User: Which surface of the target does this minibinder cover? The target is an ACT domain-containing protein from Actinomycetota.

Target: MHKDFVLIPDDQPGVMARLGEACGAADISIEGISAFTGQGKGVVHVLVPDAEHALTVLEDAGLDVRAARDVVVVDIADRPGAMGEICRKIADAGINIEQAYLATGGRMVMVVDKVVEARELVGGTD

Starting binder: NEELTPESREIAQEAIQELREFKEENGEDANEQGNVENFGLELFKKIRKAGPQAKLVLMPVLKEAVKLGIPALVEYLADFMNVDVDIAELAAQN

Expert: Helices 2 and 4 of the binder cover the target helix bearing Leu55, the strand through Ala68 and Arg69, and patches near both ends of the target chain. Hydrophobic side chains lie in the middle, with charged ones around them. Every structure and outcome here is computed, and none has experimental confirmation. Each round makes replacements in the incumbent, the best binder so far, and is judged against it.

User: Does E37A reduce binding to the target?

Expert: Yes, it sharply reduces predicted binding. Binder Glu37, in helix 2, lies against target Arg69, forms a salt bridge with it and hydrogen-bonds to the backbone of target Asp70. Alanine only grazes target Ala68 and Arg69. The lost polar bonds probably outweigh any relief from removing a negative charge near Asp70.

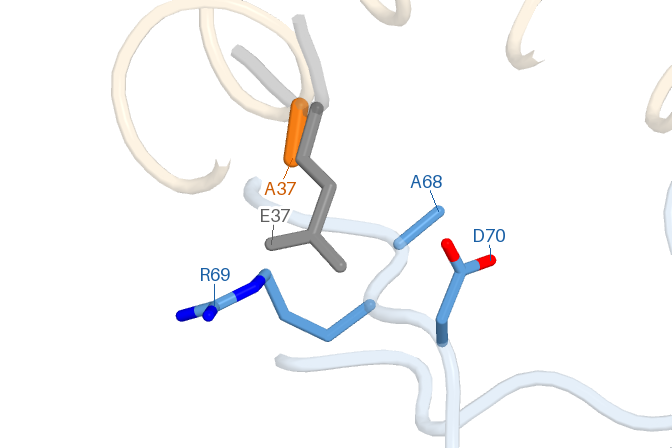
E37A beside target Ala68, Arg69 and Asp70, with the old side chain gray, the new one orange and target residues blue. Only one of the repeated predictions is pictured each time, with dashes for its possible hydrogen bonds; only those that persist from model to model count as bonds in the text.

User: After R48S/D79V, does the binder bind more or less avidly?

Expert: Far less avidly, the prediction suggests. Binder Arg48, in helix 2, touches target Thr56 and pairs with Asp60. Binder Asp79, in helix 4, touches target Met1 and pairs with Lys3. Neither serine nor valine can form those salt bridges, but the variant has no reliable placement, and the two effects cannot be separated.

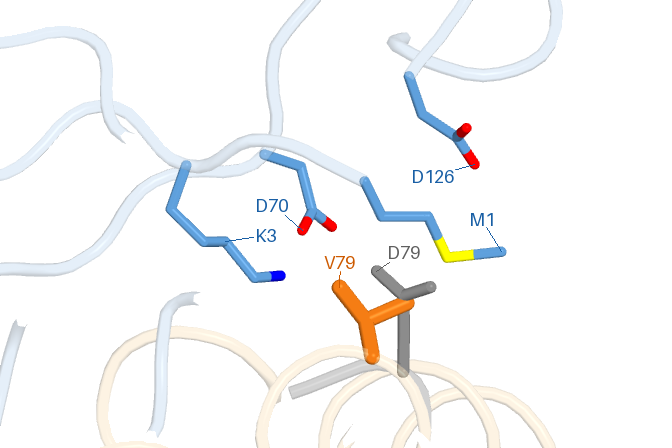
D79V with target Met1, Lys3, Asp70 and Asp126.

User: Is binding preserved in the D79Y/F80W variant?

Expert: No, predicted binding falls steeply, leaving no trustworthy arrangement. Binder Phe80, in helix 4, nestles among target Lys3, Phe5, Ala51, Glu52, Leu55 and Ala68. Tryptophan may crowd that pocket, while tyrosine at 79 gives up the charge that pairs with Lys3. Either could be responsible.

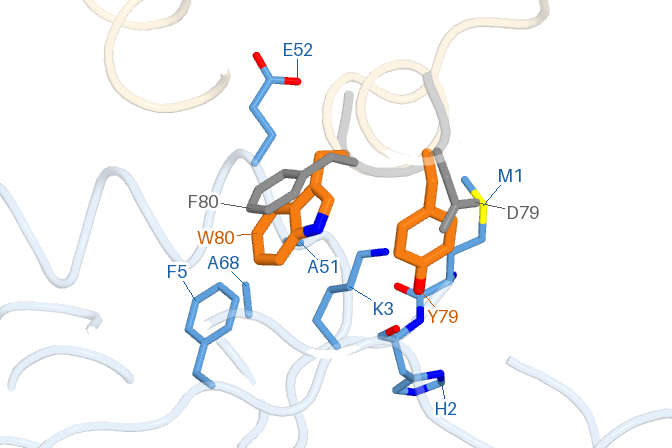
D79Y/F80W laid onto the incumbent's pose, with target Met1, His2, Lys3, Phe5, Ala51, Glu52 and Ala68.

User: Could Q33N weaken the interaction?

Expert: Yes, it is expected to weaken it. Binder Gln33, in helix 2, hydrogen-bonds to the backbone of target Val112 and Val115 and rests against Val115. Asparagine keeps the amide but is one carbon shorter, and only brushes target Asp113. The amide apparently needs glutamine's reach.

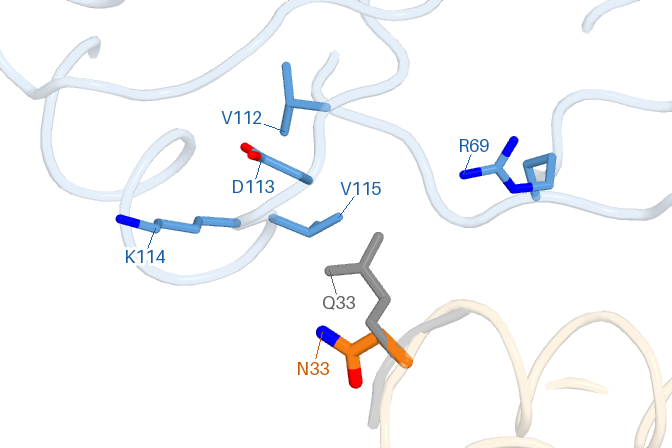
Q33N with target Arg69 and Val112 through Val115.

User: Does D79Y alone reduce binding?

Expert: Yes, the predicted loss is large, and the binder finds no dependable position. This replacement is therefore damaging even without F80W. Although binder Asp79 sits near the like charges of target Asp70 and Asp126, its salt bridge with target Lys3, its small size, or both seem to matter more.

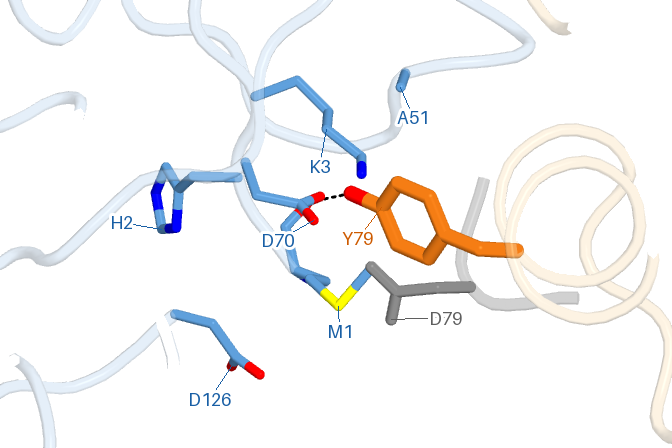
D79Y with target Met1, His2, Lys3, Ala51, Asp70 and Asp126.

User: After E37D/K45Q, is binding more or less avid?

Expert: Much less avid in the prediction, with no credible complex. Binder Lys45, in helix 2, lies against target Leu55, forms salt bridges with Glu59 and Asp64, and hydrogen-bonds to the Val65 backbone. Glutamine removes the charge suited to that acidic patch, while aspartate shortens the binder's reach toward target Arg69. This round cannot apportion the loss.

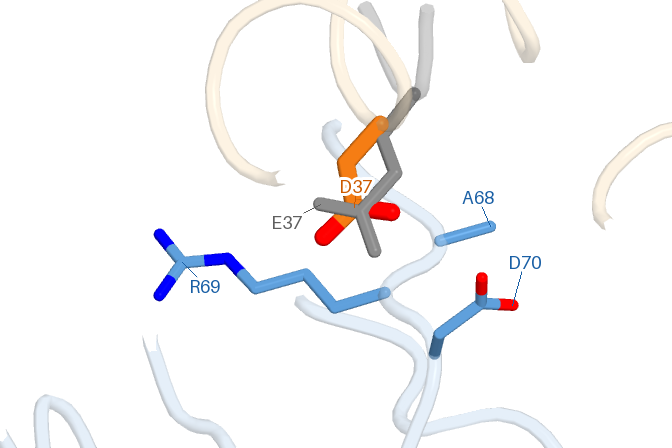
E37D with target Ala68, Arg69 and Asp70.

User: Is binding preserved with E37F/L41I?

Expert: No, it is predicted to drop greatly, and the binder's placement is uncertain. Binder Leu41, in helix 2, fits against target Leu55, Val65, Ala67 and Ala68. Isoleucine branches closer to the backbone and may fit differently. However, phenylalanine at 37 also removes the carboxylate facing target Arg69, so isoleucine's own effect is unknown.

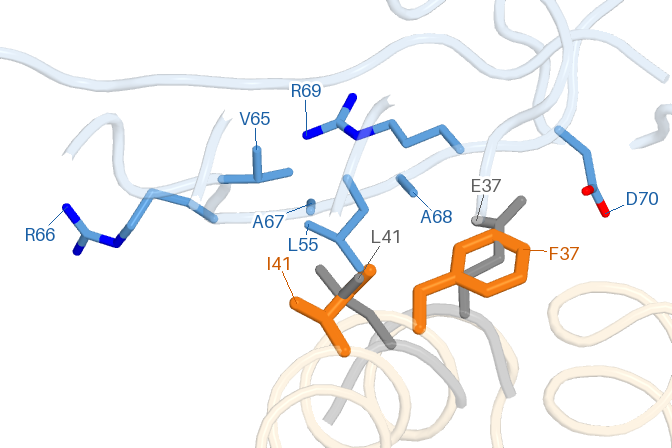
E37F/L41I with target Leu55 and Val65 through Asp70.

User: Could Q33W weaken the interaction?

Expert: Yes, it likely weakens it a great deal. Tryptophan loses the binder's hydrogen bonds to target Val112 and Val115 and makes only glancing contact with target Asp70. Since both a shorter amide and a bulky ring fare worse, this spot seems to need a polar group placed precisely.

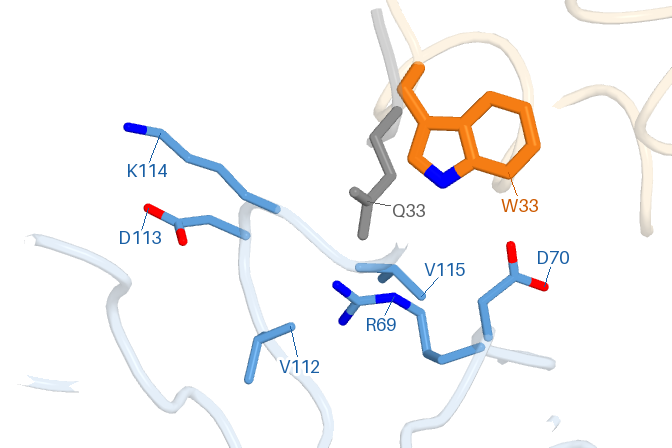
Q33W with target Arg69, Asp70 and Val112 through Val115.

User: Does F80Y/N82A reduce binding?

Expert: Yes, modelled binding drops sharply, with no convincing fit. Tyrosine adds a hydroxyl to the binder ring that occupies the largely hydrophobic pocket by target Phe5 and Leu55, where it may lack room or a partner. Binder Asn82, in a loop, only skims target Met1 and Asp50, but its replacement could contribute too.

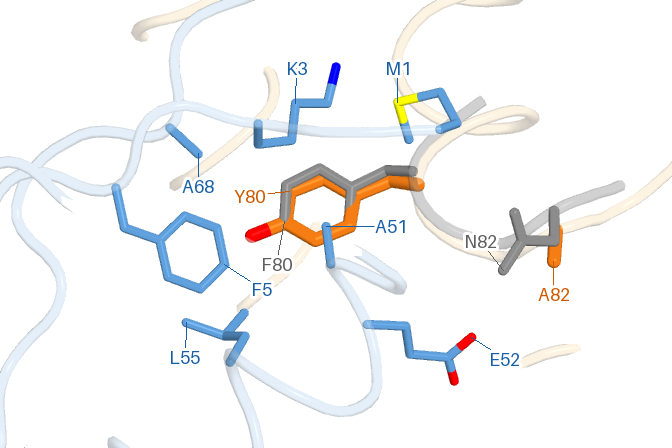
F80Y/N82A with target Met1, Lys3, Phe5, Ala51, Glu52, Leu55 and Ala68.

User: After E37D alone, does the binder bind more or less avidly?

Expert: Far less avidly, by prediction, and it cannot be placed reliably. Aspartate keeps the charge, so charge alone is insufficient. Glutamate's extra carbon probably lets it reach both target Arg69 and the Asp70 backbone. This also means the earlier E37D/K45Q loss says little about binder Lys45.

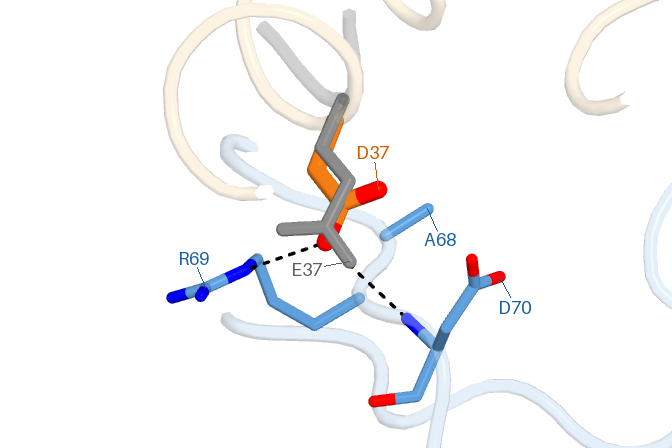
E37D on its own, with target Ala68, Arg69 and Asp70.

User: Is binding preserved in the N26K/F39A variant?

Expert: Preserved and improved, according to the prediction, so this becomes the incumbent. Binder positions 26, in helix 1, and 39, in helix 2, make no consistent target contact before or after. Binder Leu41 even loses contact with target Val65 and Ala68, as does binder Lys45 with target Leu55. The contacts don't explain the gain. An effect on the binder's own fold is possible, and neither replacement can be credited individually.

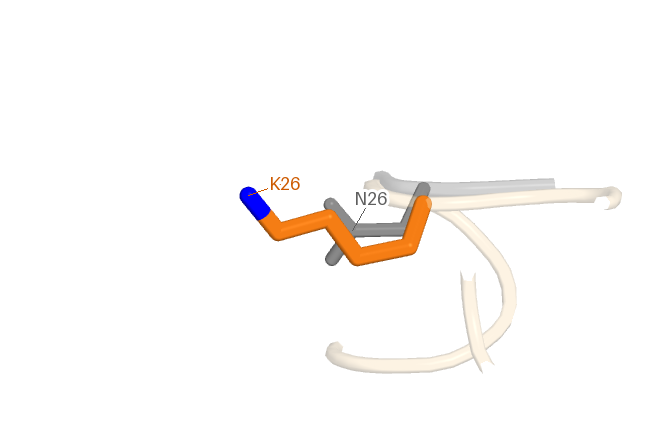
N26K, with no target residue near enough to be drawn.

User: Could L41V weaken the interaction?

Expert: Yes, it is predicted to weaken it. Valine keeps leucine's contacts with target Leu55 and Ala67 and adds Ala68. Elsewhere, though, binder Tyr76 loses its contact with target Asp70, and binder Phe80 its contact with target Ala68. The shorter side chain may change how helix 4 settles.

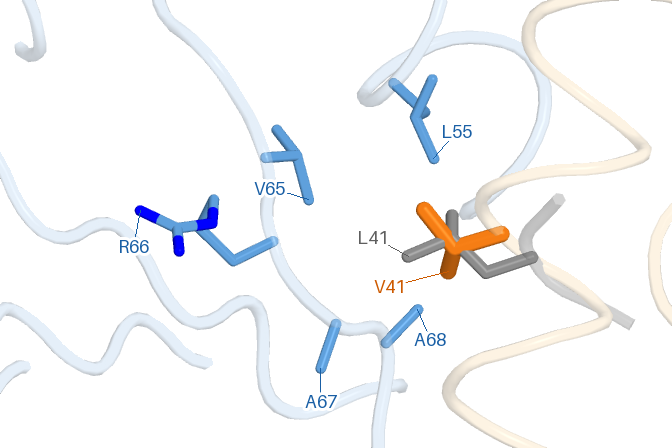
L41V with target Leu55 and Val65 through Ala68.

User: Does F80N reduce binding?

Expert: Yes, the computed reduction is large. Asparagine keeps the backbone hydrogen bond with target Glu52, still touches Ala51 and gains a hydrogen bond to Lys3. However, it gives up the ring's snug contact with target Glu52, Leu55 and Ala68. A new polar bond seems a poor exchange for filling this pocket.

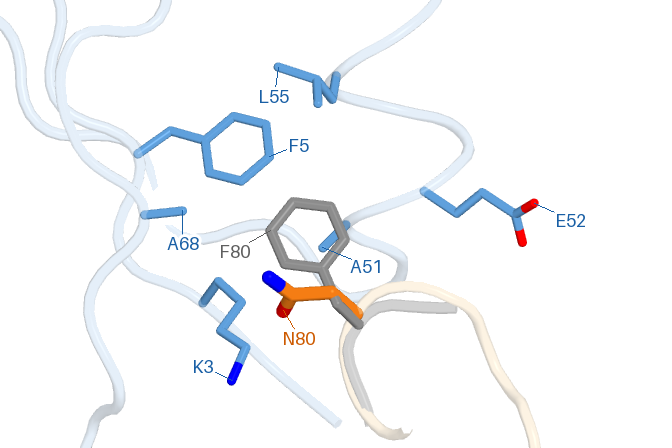
F80N with target Lys3, Phe5, Ala51, Glu52, Leu55 and Ala68.

User: After R48E/Y76N, is binding more or less avid?

Expert: Much less avid, the prediction indicates, with no well-defined complex. Glutamate at binder position 48 puts a negative charge where arginine pairs with target Asp60. Binder Tyr76, in helix 4, lies against target Lys3 and Asp70 and hydrogen-bonds to the Ala68 backbone, a span asparagine probably cannot cover. Repulsion and lost reach are both plausible causes.

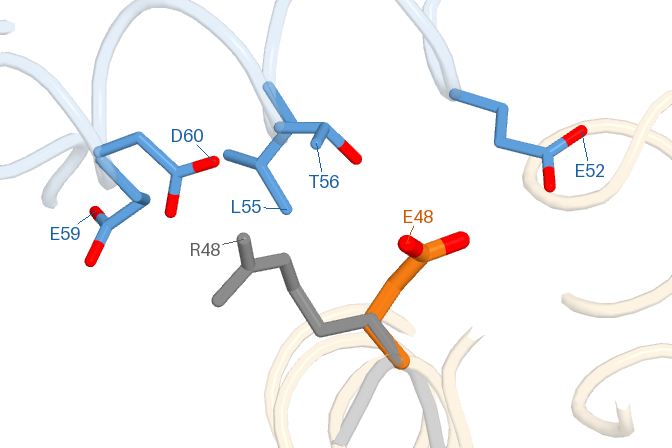
R48E laid onto the incumbent's pose, with target Glu52, Leu55, Thr56, Glu59 and Asp60.

User: Is binding preserved with E37P/N82F?

Expert: No, predicted binding is greatly reduced, and no placement is dependable. Proline removes the carboxylate that pairs with target Arg69 and may distort binder helix 2. Phenylalanine cannot make the hydrogen bond that binder Asn82 forms with target Asp50 in the incumbent. Earlier rounds make position 37 a suspect, without clearing 82.

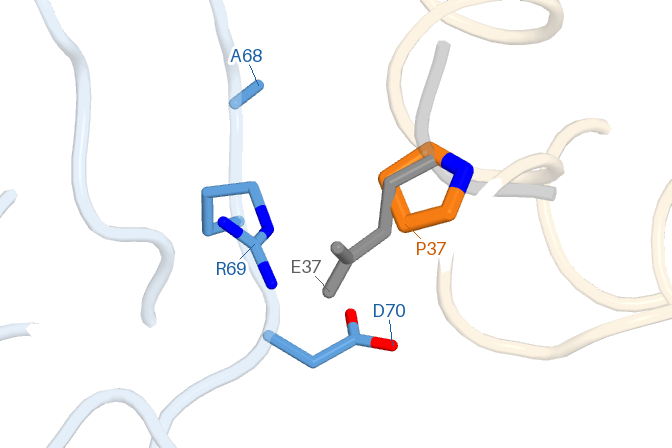
E37P with target Ala68, Arg69 and Asp70.

User: Could F44M weaken the interaction?

Expert: Unlikely; it is expected to strengthen it, and the variant becomes the incumbent. Binder Phe44, in helix 2, presses against target Glu52 and Leu55, whereas methionine touches them only lightly. Meanwhile, binder Leu41 regains target Val65 and Ala68, and binder Arg48 gains target Leu55. The slimmer, flexible side chain may let its neighbors settle closer.

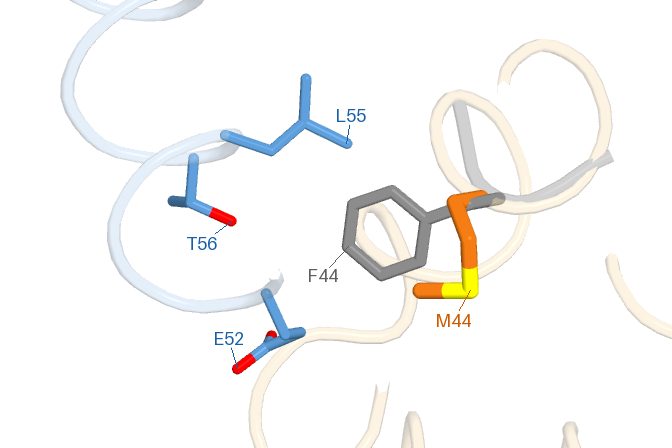
F44M with target Glu52, Leu55 and Thr56.

User: Does K45R/F80T reduce binding?

Expert: Yes, predicted binding falls a long way. Arginine at binder position 45 keeps the salt bridges with target Glu59 and Asp64 and the hydrogen bond to Val65, though it loses contact with Leu55. Threonine at 80 only grazes target Lys3, Ala51 and Glu52, and binder Arg48 switches from target Asp60 to Glu59. The vacated pocket is the likelier cause, given F80N, but arginine's effect is not isolated.

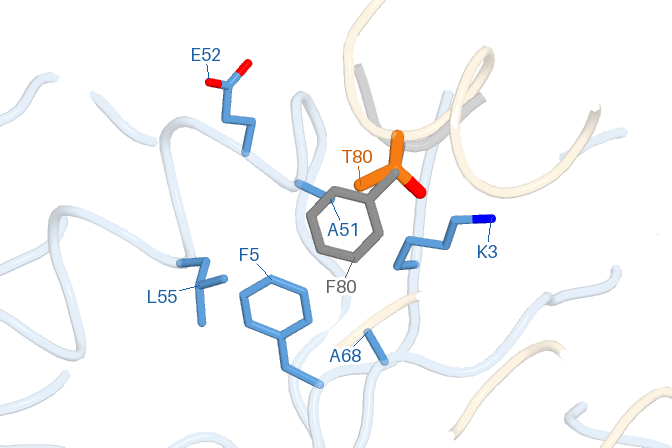
F80T with target Lys3, Phe5, Ala51, Glu52, Leu55 and Ala68.

User: Which design is best overall?

Expert: The incumbent carrying N26K/F39A/F44M. Its predicted binding is far better than the starting binder's, and its interface is modelled with confidence.

Final binder: NEELTPESREIAQEAIQELREFKEEKGEDANEQGNVENAGLELMKKIRKAGPQAKLVLMPVLKEAVKLGIPALVEYLADFMNVDVDIAELAAQN

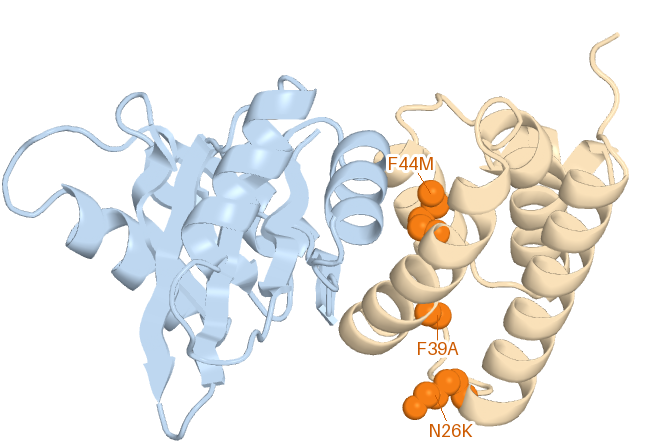
The final complex, with the target pale blue, the binder pale orange and side chains that differ from the start as orange spheres.

User: What does this target want from a binder?

Expert: The predictions favor a hydrophobic center bordered by polar side chains of the right length. In the center, they favor binder Phe80 in the pocket by target Phe5, Leu55 and Ala68, binder Leu41 against target Leu55 and the neighboring strand, and methionine over phenylalanine at binder position 44.

At the border, they favor binder Gln33 reaching the backbone of target Val112 and Val115, binder Glu37 pairing with target Arg69, and binder Asp79 pairing with target Lys3. Binder Lys45 and Arg48 complement the target's acidic Glu59, Asp60 and Asp64, and binder Tyr76 bonds to the target Ala68 backbone, though none of these is tested alone. Away from the interface, Lys26 and Ala39 are favored as a pair in the binder, for unclear reasons.

The predictions argue against shortening binder positions 33, 37 or 41, putting bulky rings at 33 or 79, removing the carboxylate at 37, or leaving a small polar residue in the pocket that Phe80 fills.